The target is a bacterial peroxidase.

Target sequence: MVSALQADYRTAPITEPERVMLDYVAQLTCDATRITPQDHARLHEVGFDDQAILQITLIASWFNYINRVADALGVGRD

Starting minibinder: SSSLYSKFGGDGDEEGKSRLVELIFALQVAIALDAADDDDDDDDEARAKRIKIQESGAETALSPEFQEFLEDVVS

Here is the predicted structure of the unmutated complex.
Amino acid sequence: MVSALQADYRTAPITEPERVMLDYVAQLTCDATRITPQDHARLHEVGFDDQAILQITLIASWFNYINRVADALGVGRD
Amino acid sequence: SSSLYSKFGGDGDEEGKSRLVELIFALQVAIALDAADDDDDDDDEARAKRIKIQESGAETALSPEFQEFLEDVVS
Repeated sequence: MVSALQADYRTAPITEPERVMLDYVAQLTCDATRITPQDHARLHEVGFDDQAILQITLIASWFNYINRVADALGVGRD
Repeated sequence: SSSLYSKFGGDGDEEGKSRLVELIFALQVAIALDAADDDDDDDDEARAKRIKIQESGAETALSPEFQEFLEDVVS
């Protein structure tokens, strides 16, 4: 499962709501300033309300925070 | 009731939580691998340290304290 997501999550055995959520997380991770109301509308279409979107965003942002810490500290010292 | 985790399958909220966190974690690891010029042969110690930090973050995302925070923000 994890290996399939690392290769191409769009072809992994995941549901449509999961795929739409992961598309949003990918955009949030790469450039949060490009999130638009249309991105939220897609999340609503698959059943995520505003509370769920906030929670998804917080979880994804937490991992972005951790990944920055990991990058900064994980490569720096022998 | 919170419906977020029910969208991720399983028999209960705990399985839905794990699946959601695992999906987001795996995606963000995959993005990091695509963006970085990491070579597994050259950076085993640095890679192990990075992975340990990332795994600690995933454990925190599943913790009762973090989940309570998520519920508090939306209440």

All structures and binding effects here are computed rather than measured, so they may be mistaken.

## Design 1

What does V73->A do in the binder's fourth helix?

Result: Predicted affinity holds about level, and the starting design remains the running best. Valine rests against target L54 and L58, which alanine only grazes, so this packing seems dispensable.

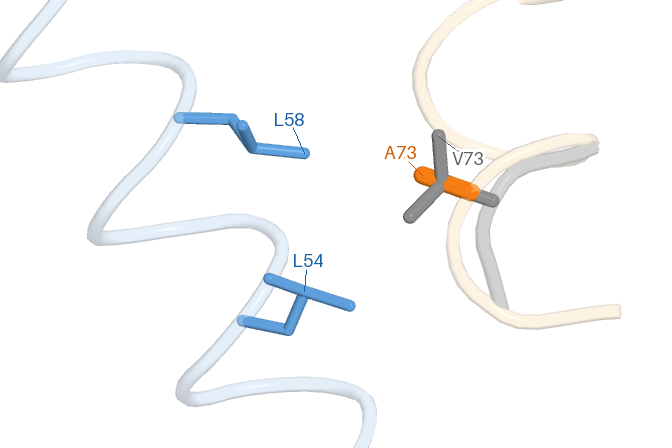
V73->A near target L54 and L58, with the old side chain gray, the new one orange and target residues blue. Here and below, any dashes link polar atoms that lie close in one sampled model; only those that persist from model to model count as bonds in the text.

## Design 2

Does I53->V, in helix 3, make a difference?

Result: Little change in affinity is expected, and it is not kept. Isoleucine contacts target A70, while the shorter valine merely brushes target I66, A70 and V75.

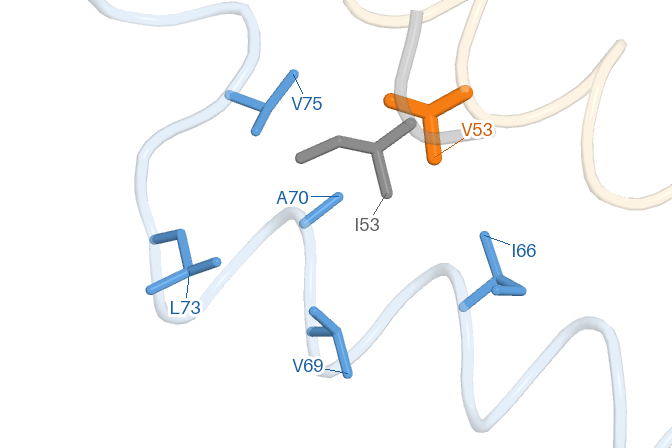
I53->V beside target I66, A70 and V75.

## Design 3

How does L23->K + L70->V fare, in helices 2 and 4?

Result: The pair is expected to reduce affinity and is dropped. Binder K23 trades packing against target E18 and L22 for a salt bridge to E18, while binder R19 loses its own. Binder V70 still touches target Q55, but loses the backbone hydrogen bond to it and the contacts with target L58 and I59. Lost hydrophobic packing at either position could be responsible.

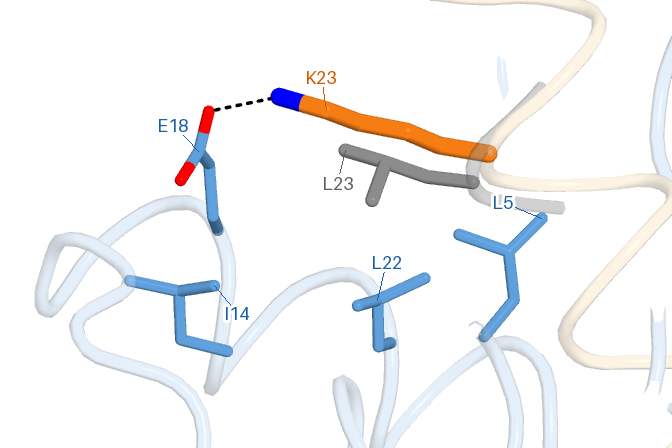
L23->K beside target E18 and L22.

## Design 4

What if helices 1 and 3 gain aromatic rings through K7->F + Q54->Y?

Result: Modelled affinity stays about the same, so neither is kept. Binder F7 exchanges a hydrogen bond to the target G47 backbone for added contact with target P17 and F48. Binder Y54 preserves the hydrogen bond to target N67 and also meets target I66.

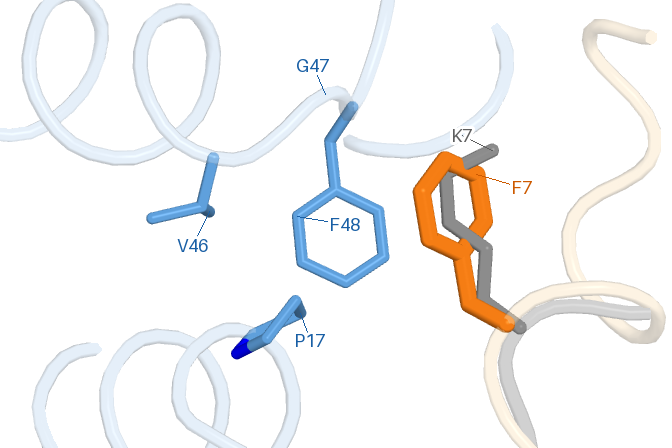
K7->F near target P17, G47 and F48.

## Design 5

What follows from F8->V + A30->H, in helices 1 and 2?

Result: No clear shift in affinity is predicted, and the running best stands. Binder V8 retains target F48 but loses E18, while binder H30 settles against target L5, which alanine hardly reaches. The effects may be small or may cancel.

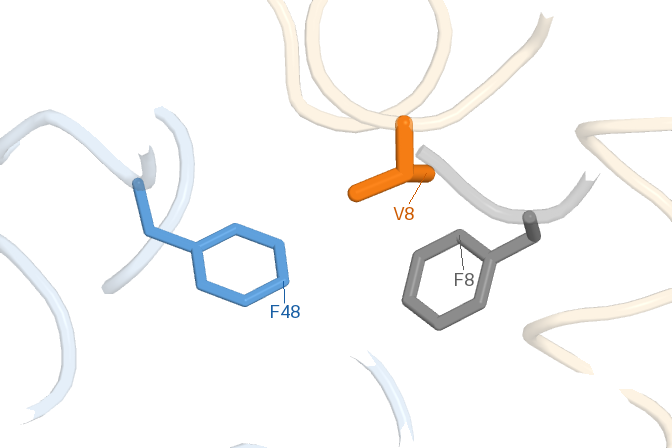
F8->V beside target F48, with the old binder laid onto the new pose.

## Design 6

How do helices 2 and 4 respond to I24->L + V74->S?

Result: Affinity is expected to fall, so both are discarded. Binder I24 nestles among target M21, V25, I59, A60 and F63, whereas leucine keeps only V25 and F63. Binder S74 loses valine's contacts with target Q51, L54 and Q55, and the pose shifts. Side-chain shape may matter at position 24, though the serine could also explain the loss.

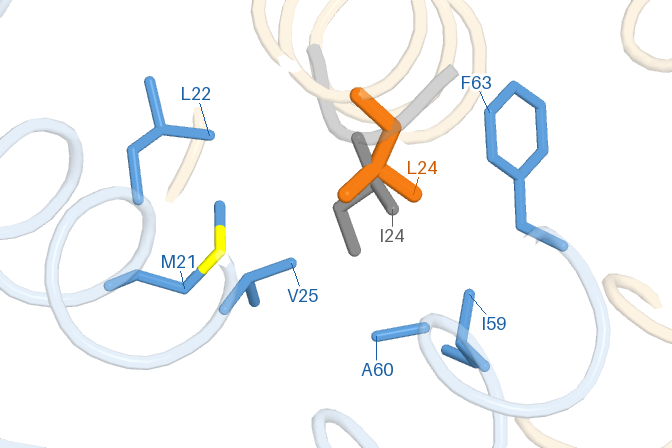
I24->L among target M21, V25, I59 and F63.

## Design 7

What comes of T60->A + L70->Y, in helices 3 and 4?

Result: This design is expected to reduce affinity and is set aside. Binder A60 touches target W62, as threonine does. Binder Y70 keeps target L58 but loses Q55 and I59, making it the likelier cause.

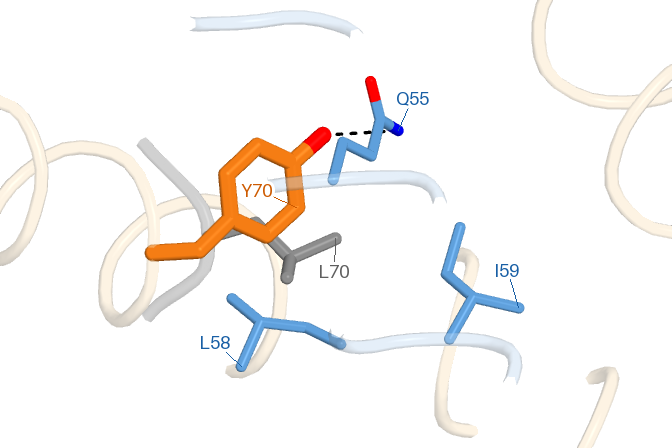
L70->Y near target Q55, L58 and I59.

## Design 8

Does K7->Q + F8->Y, in helix 1, change the picture?

Result: Computed affinity hardly moves, and neither is adopted. Binder Y8 adds a hydrogen bond to target E18, while binder Q7 gives up the one to target G47 and lies against target F48 and D49. A new hydrogen bond need not pay, since water competes for the same groups.

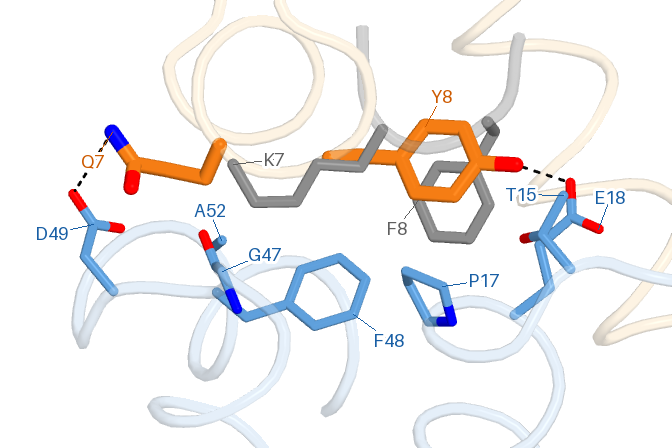
K7->Q + F8->Y near target E18, G47, F48 and D49, with the old binder laid onto the new pose.

## Design 9

What happens when Q28->N shortens an amide side chain in helix 2?

Result: Affinity is expected to be similar, and glutamine stays. Asparagine keeps the hydrogen bond to target T29 and the contact with target F63. Bonds to target N64 and A60 disappear, perhaps offset by a new backbone bond to target N67.

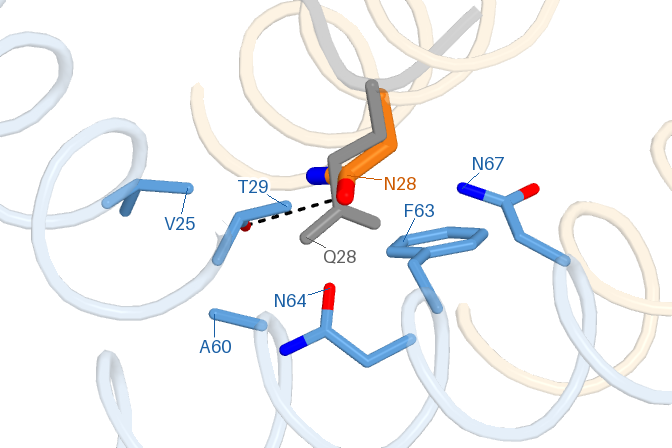
Q28->N among target T29, A60, F63, N64 and N67.

## Design 10

What does L70->Y do alone?

Result: It is expected to reduce affinity even without T60->A, so leucine stays. Tyrosine again retains target L58 while losing I59 and Q55, including the backbone hydrogen bond. Its long, flat ring probably fits this patch less well than leucine does.

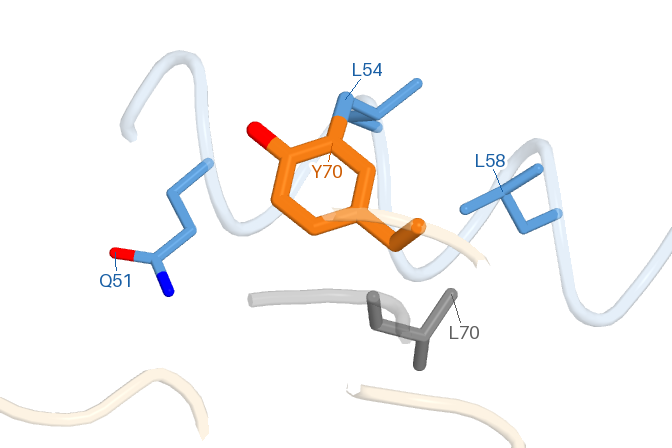
L70->Y near target Q51, L54 and L58, with the old binder laid onto the new pose.

## Design 11

How about S2->N + A36->L, in helices 1 and 2?

Result: The pair is expected to enhance affinity and becomes the running best. Binder position 2 makes no lasting target contact either way, and binder L36 only skims target R77. Elsewhere, binder L23 gains target M21 and binder R50 bonds to target N67, but other contacts vanish. The contacts offer no clear explanation, and neither replacement can be credited alone.

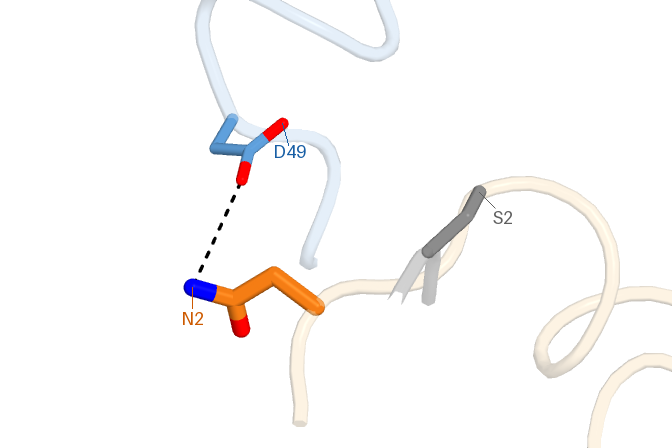
S2->N with target D49, the old binder laid onto the new pose.

## Design 12

What is the effect of I51->A in helix 3?

Result: Predicted affinity drops below the running best, so isoleucine stays. Neither residue steadily touches the target, yet binder L23 and R50 lose their newly gained contacts. Isoleucine may support the binder's own fold.

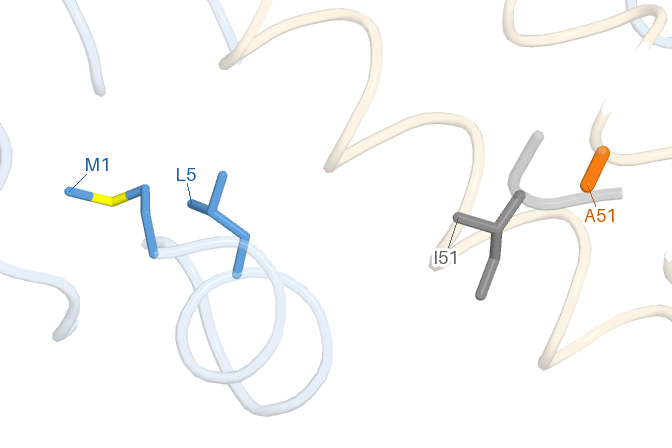
I51->A with target M1 and L5.

## Design 13

Where does Q54->N, also in helix 3, lead?

Result: This replacement is expected to enhance affinity and joins S2->N + A36->L in the running best. Both amides hydrogen-bond to target N67, and binder I53 now meets target I66. The shorter side chain may let the helix sit more snugly while preserving the bond.

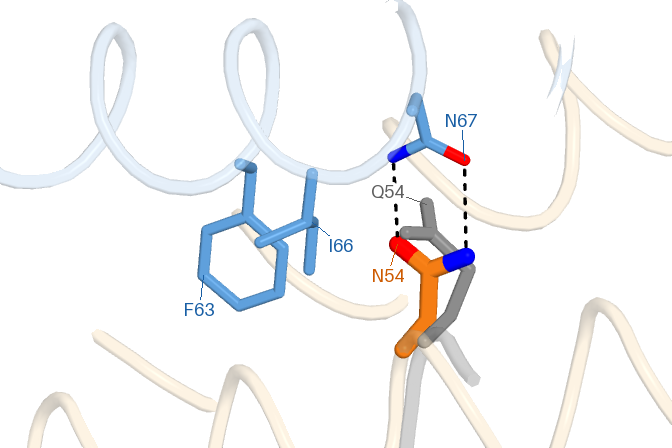
Q54->N beside target F63, I66 and N67.

## Design 14

What do the tyrosines of R19->Y + G57->Y bring to helices 2 and 3?

Result: Reduced affinity is expected, and both are dropped. Binder Y19 touches target E18 but cannot form arginine's salt bridge. Binder Y57 spreads over target W62, F63, Y65 and I66, while binder F8 takes over target Q55 and I56 from binder L4. The lost charge or the added bulk could be at fault.

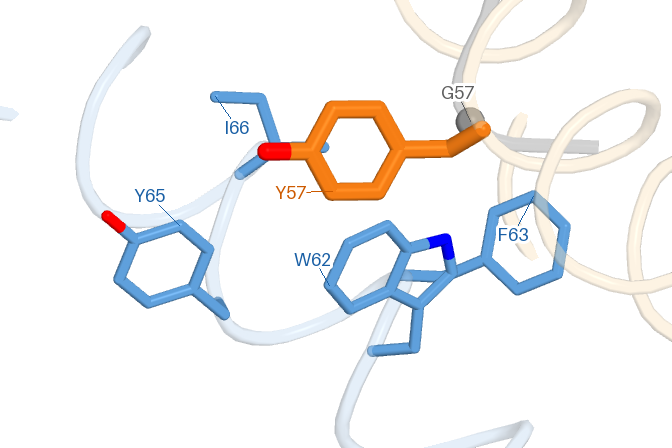
G57->Y among target W62, F63, Y65 and I66.

## Design 15

How does I24->W + V74->L turn out?

Result: It is expected to reduce affinity sharply and is rejected. The binder can no longer be placed reliably, so new contacts cannot be read. Tryptophan may overfill the site formed by target M21, V25, I59 and F63, though the replacement beside target Q51 and Q55 may contribute.

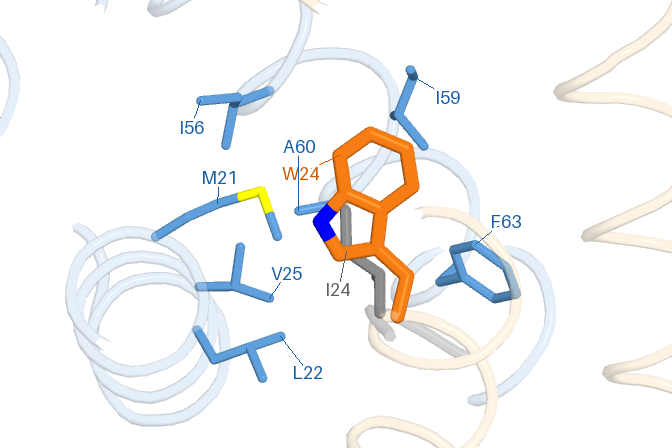
I24->W with target M21, V25, I59 and F63.

## Design 16

Does S1->T, at the binder's N-terminus, matter?

Result: Affinity is predicted to decline, so serine stays. Neither residue holds a stable target contact, and the contacts do not explain the outcome.

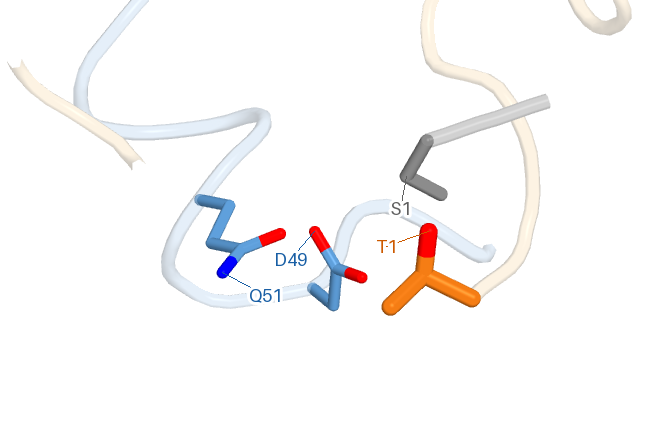
S1->T with target D49 and Q51, the old binder laid onto the new pose.

## Design 17

What if L27->V trims a side chain in helix 2?

Result: Expected affinity is essentially unchanged, and leucine is retained. Valine still reaches target Y9 and L22 but not V25 or A26, suggesting some latitude in size.

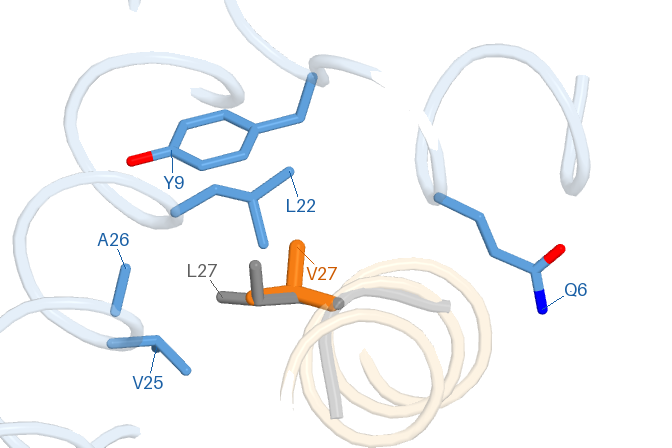
L27->V among target Y9, L22, V25 and A26.

## Design 18

What does I24->S + E45->Y do in helices 2 and 3?

Result: A large reduction in affinity is expected, and neither is kept. No dependable bound arrangement emerges. Binder E45 only grazes target G76, so the likelier cause is small, polar serine leaving the hydrophobic site around target V25 and F63 unfilled, though it is not tested alone.

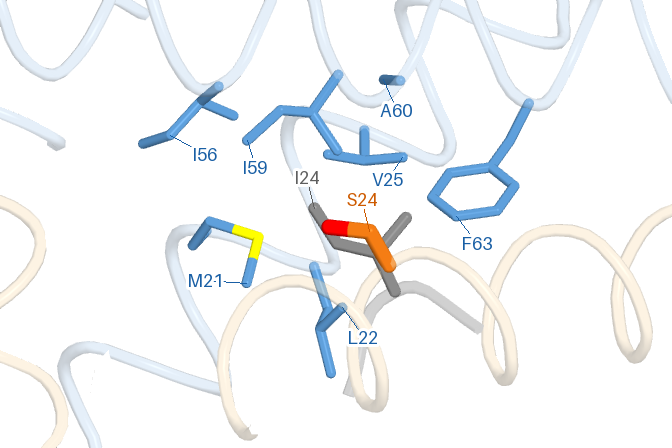
I24->S with target M21, V25, I59 and F63.

## What the predictions favor

The overall best is design 13, carrying S2->N + A36->L + Q54->N. It is expected to enhance affinity greatly over the start, with moderate confidence in its modelled interface.

Final sequence: SNSLYSKFGGDGDEEGKSRLVELIFALQVAIALDALDDDDDDDDEARAKRIKINESGAETALSPEFQEFLEDVVS

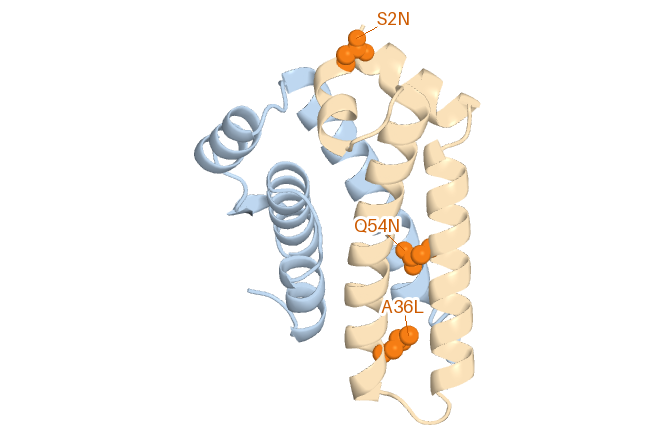
The final complex, with the target pale blue, the binder pale orange and side chains that differ from the start as orange spheres.

The predictions favor medium-sized aliphatic side chains at the hydrophobic patches: binder I24 against target M21, V25, I59 and F63, and binder L70 against target Q55, L58 and I59. Every design altering either has lower predicted affinity, although only L70->Y is tested alone.

Around these, the favored design has a short amide at binder position 54 for target N67, an amide at 28 for target T29, and arginine at 19 for target E18. Binder N2 and L36 are favored as a pair, and binder S1 and I51 are best retained despite lacking steady target contacts. Binder positions 27, 53 and 73 tolerate smaller hydrophobic residues.

The predictions argue against tyrosine at binder position 70. More tentatively, since these replacements come in pairs, they disfavor reshaping binder I24 or V74, making either polar, putting lysine at 23, and placing tyrosines at 19 and 57.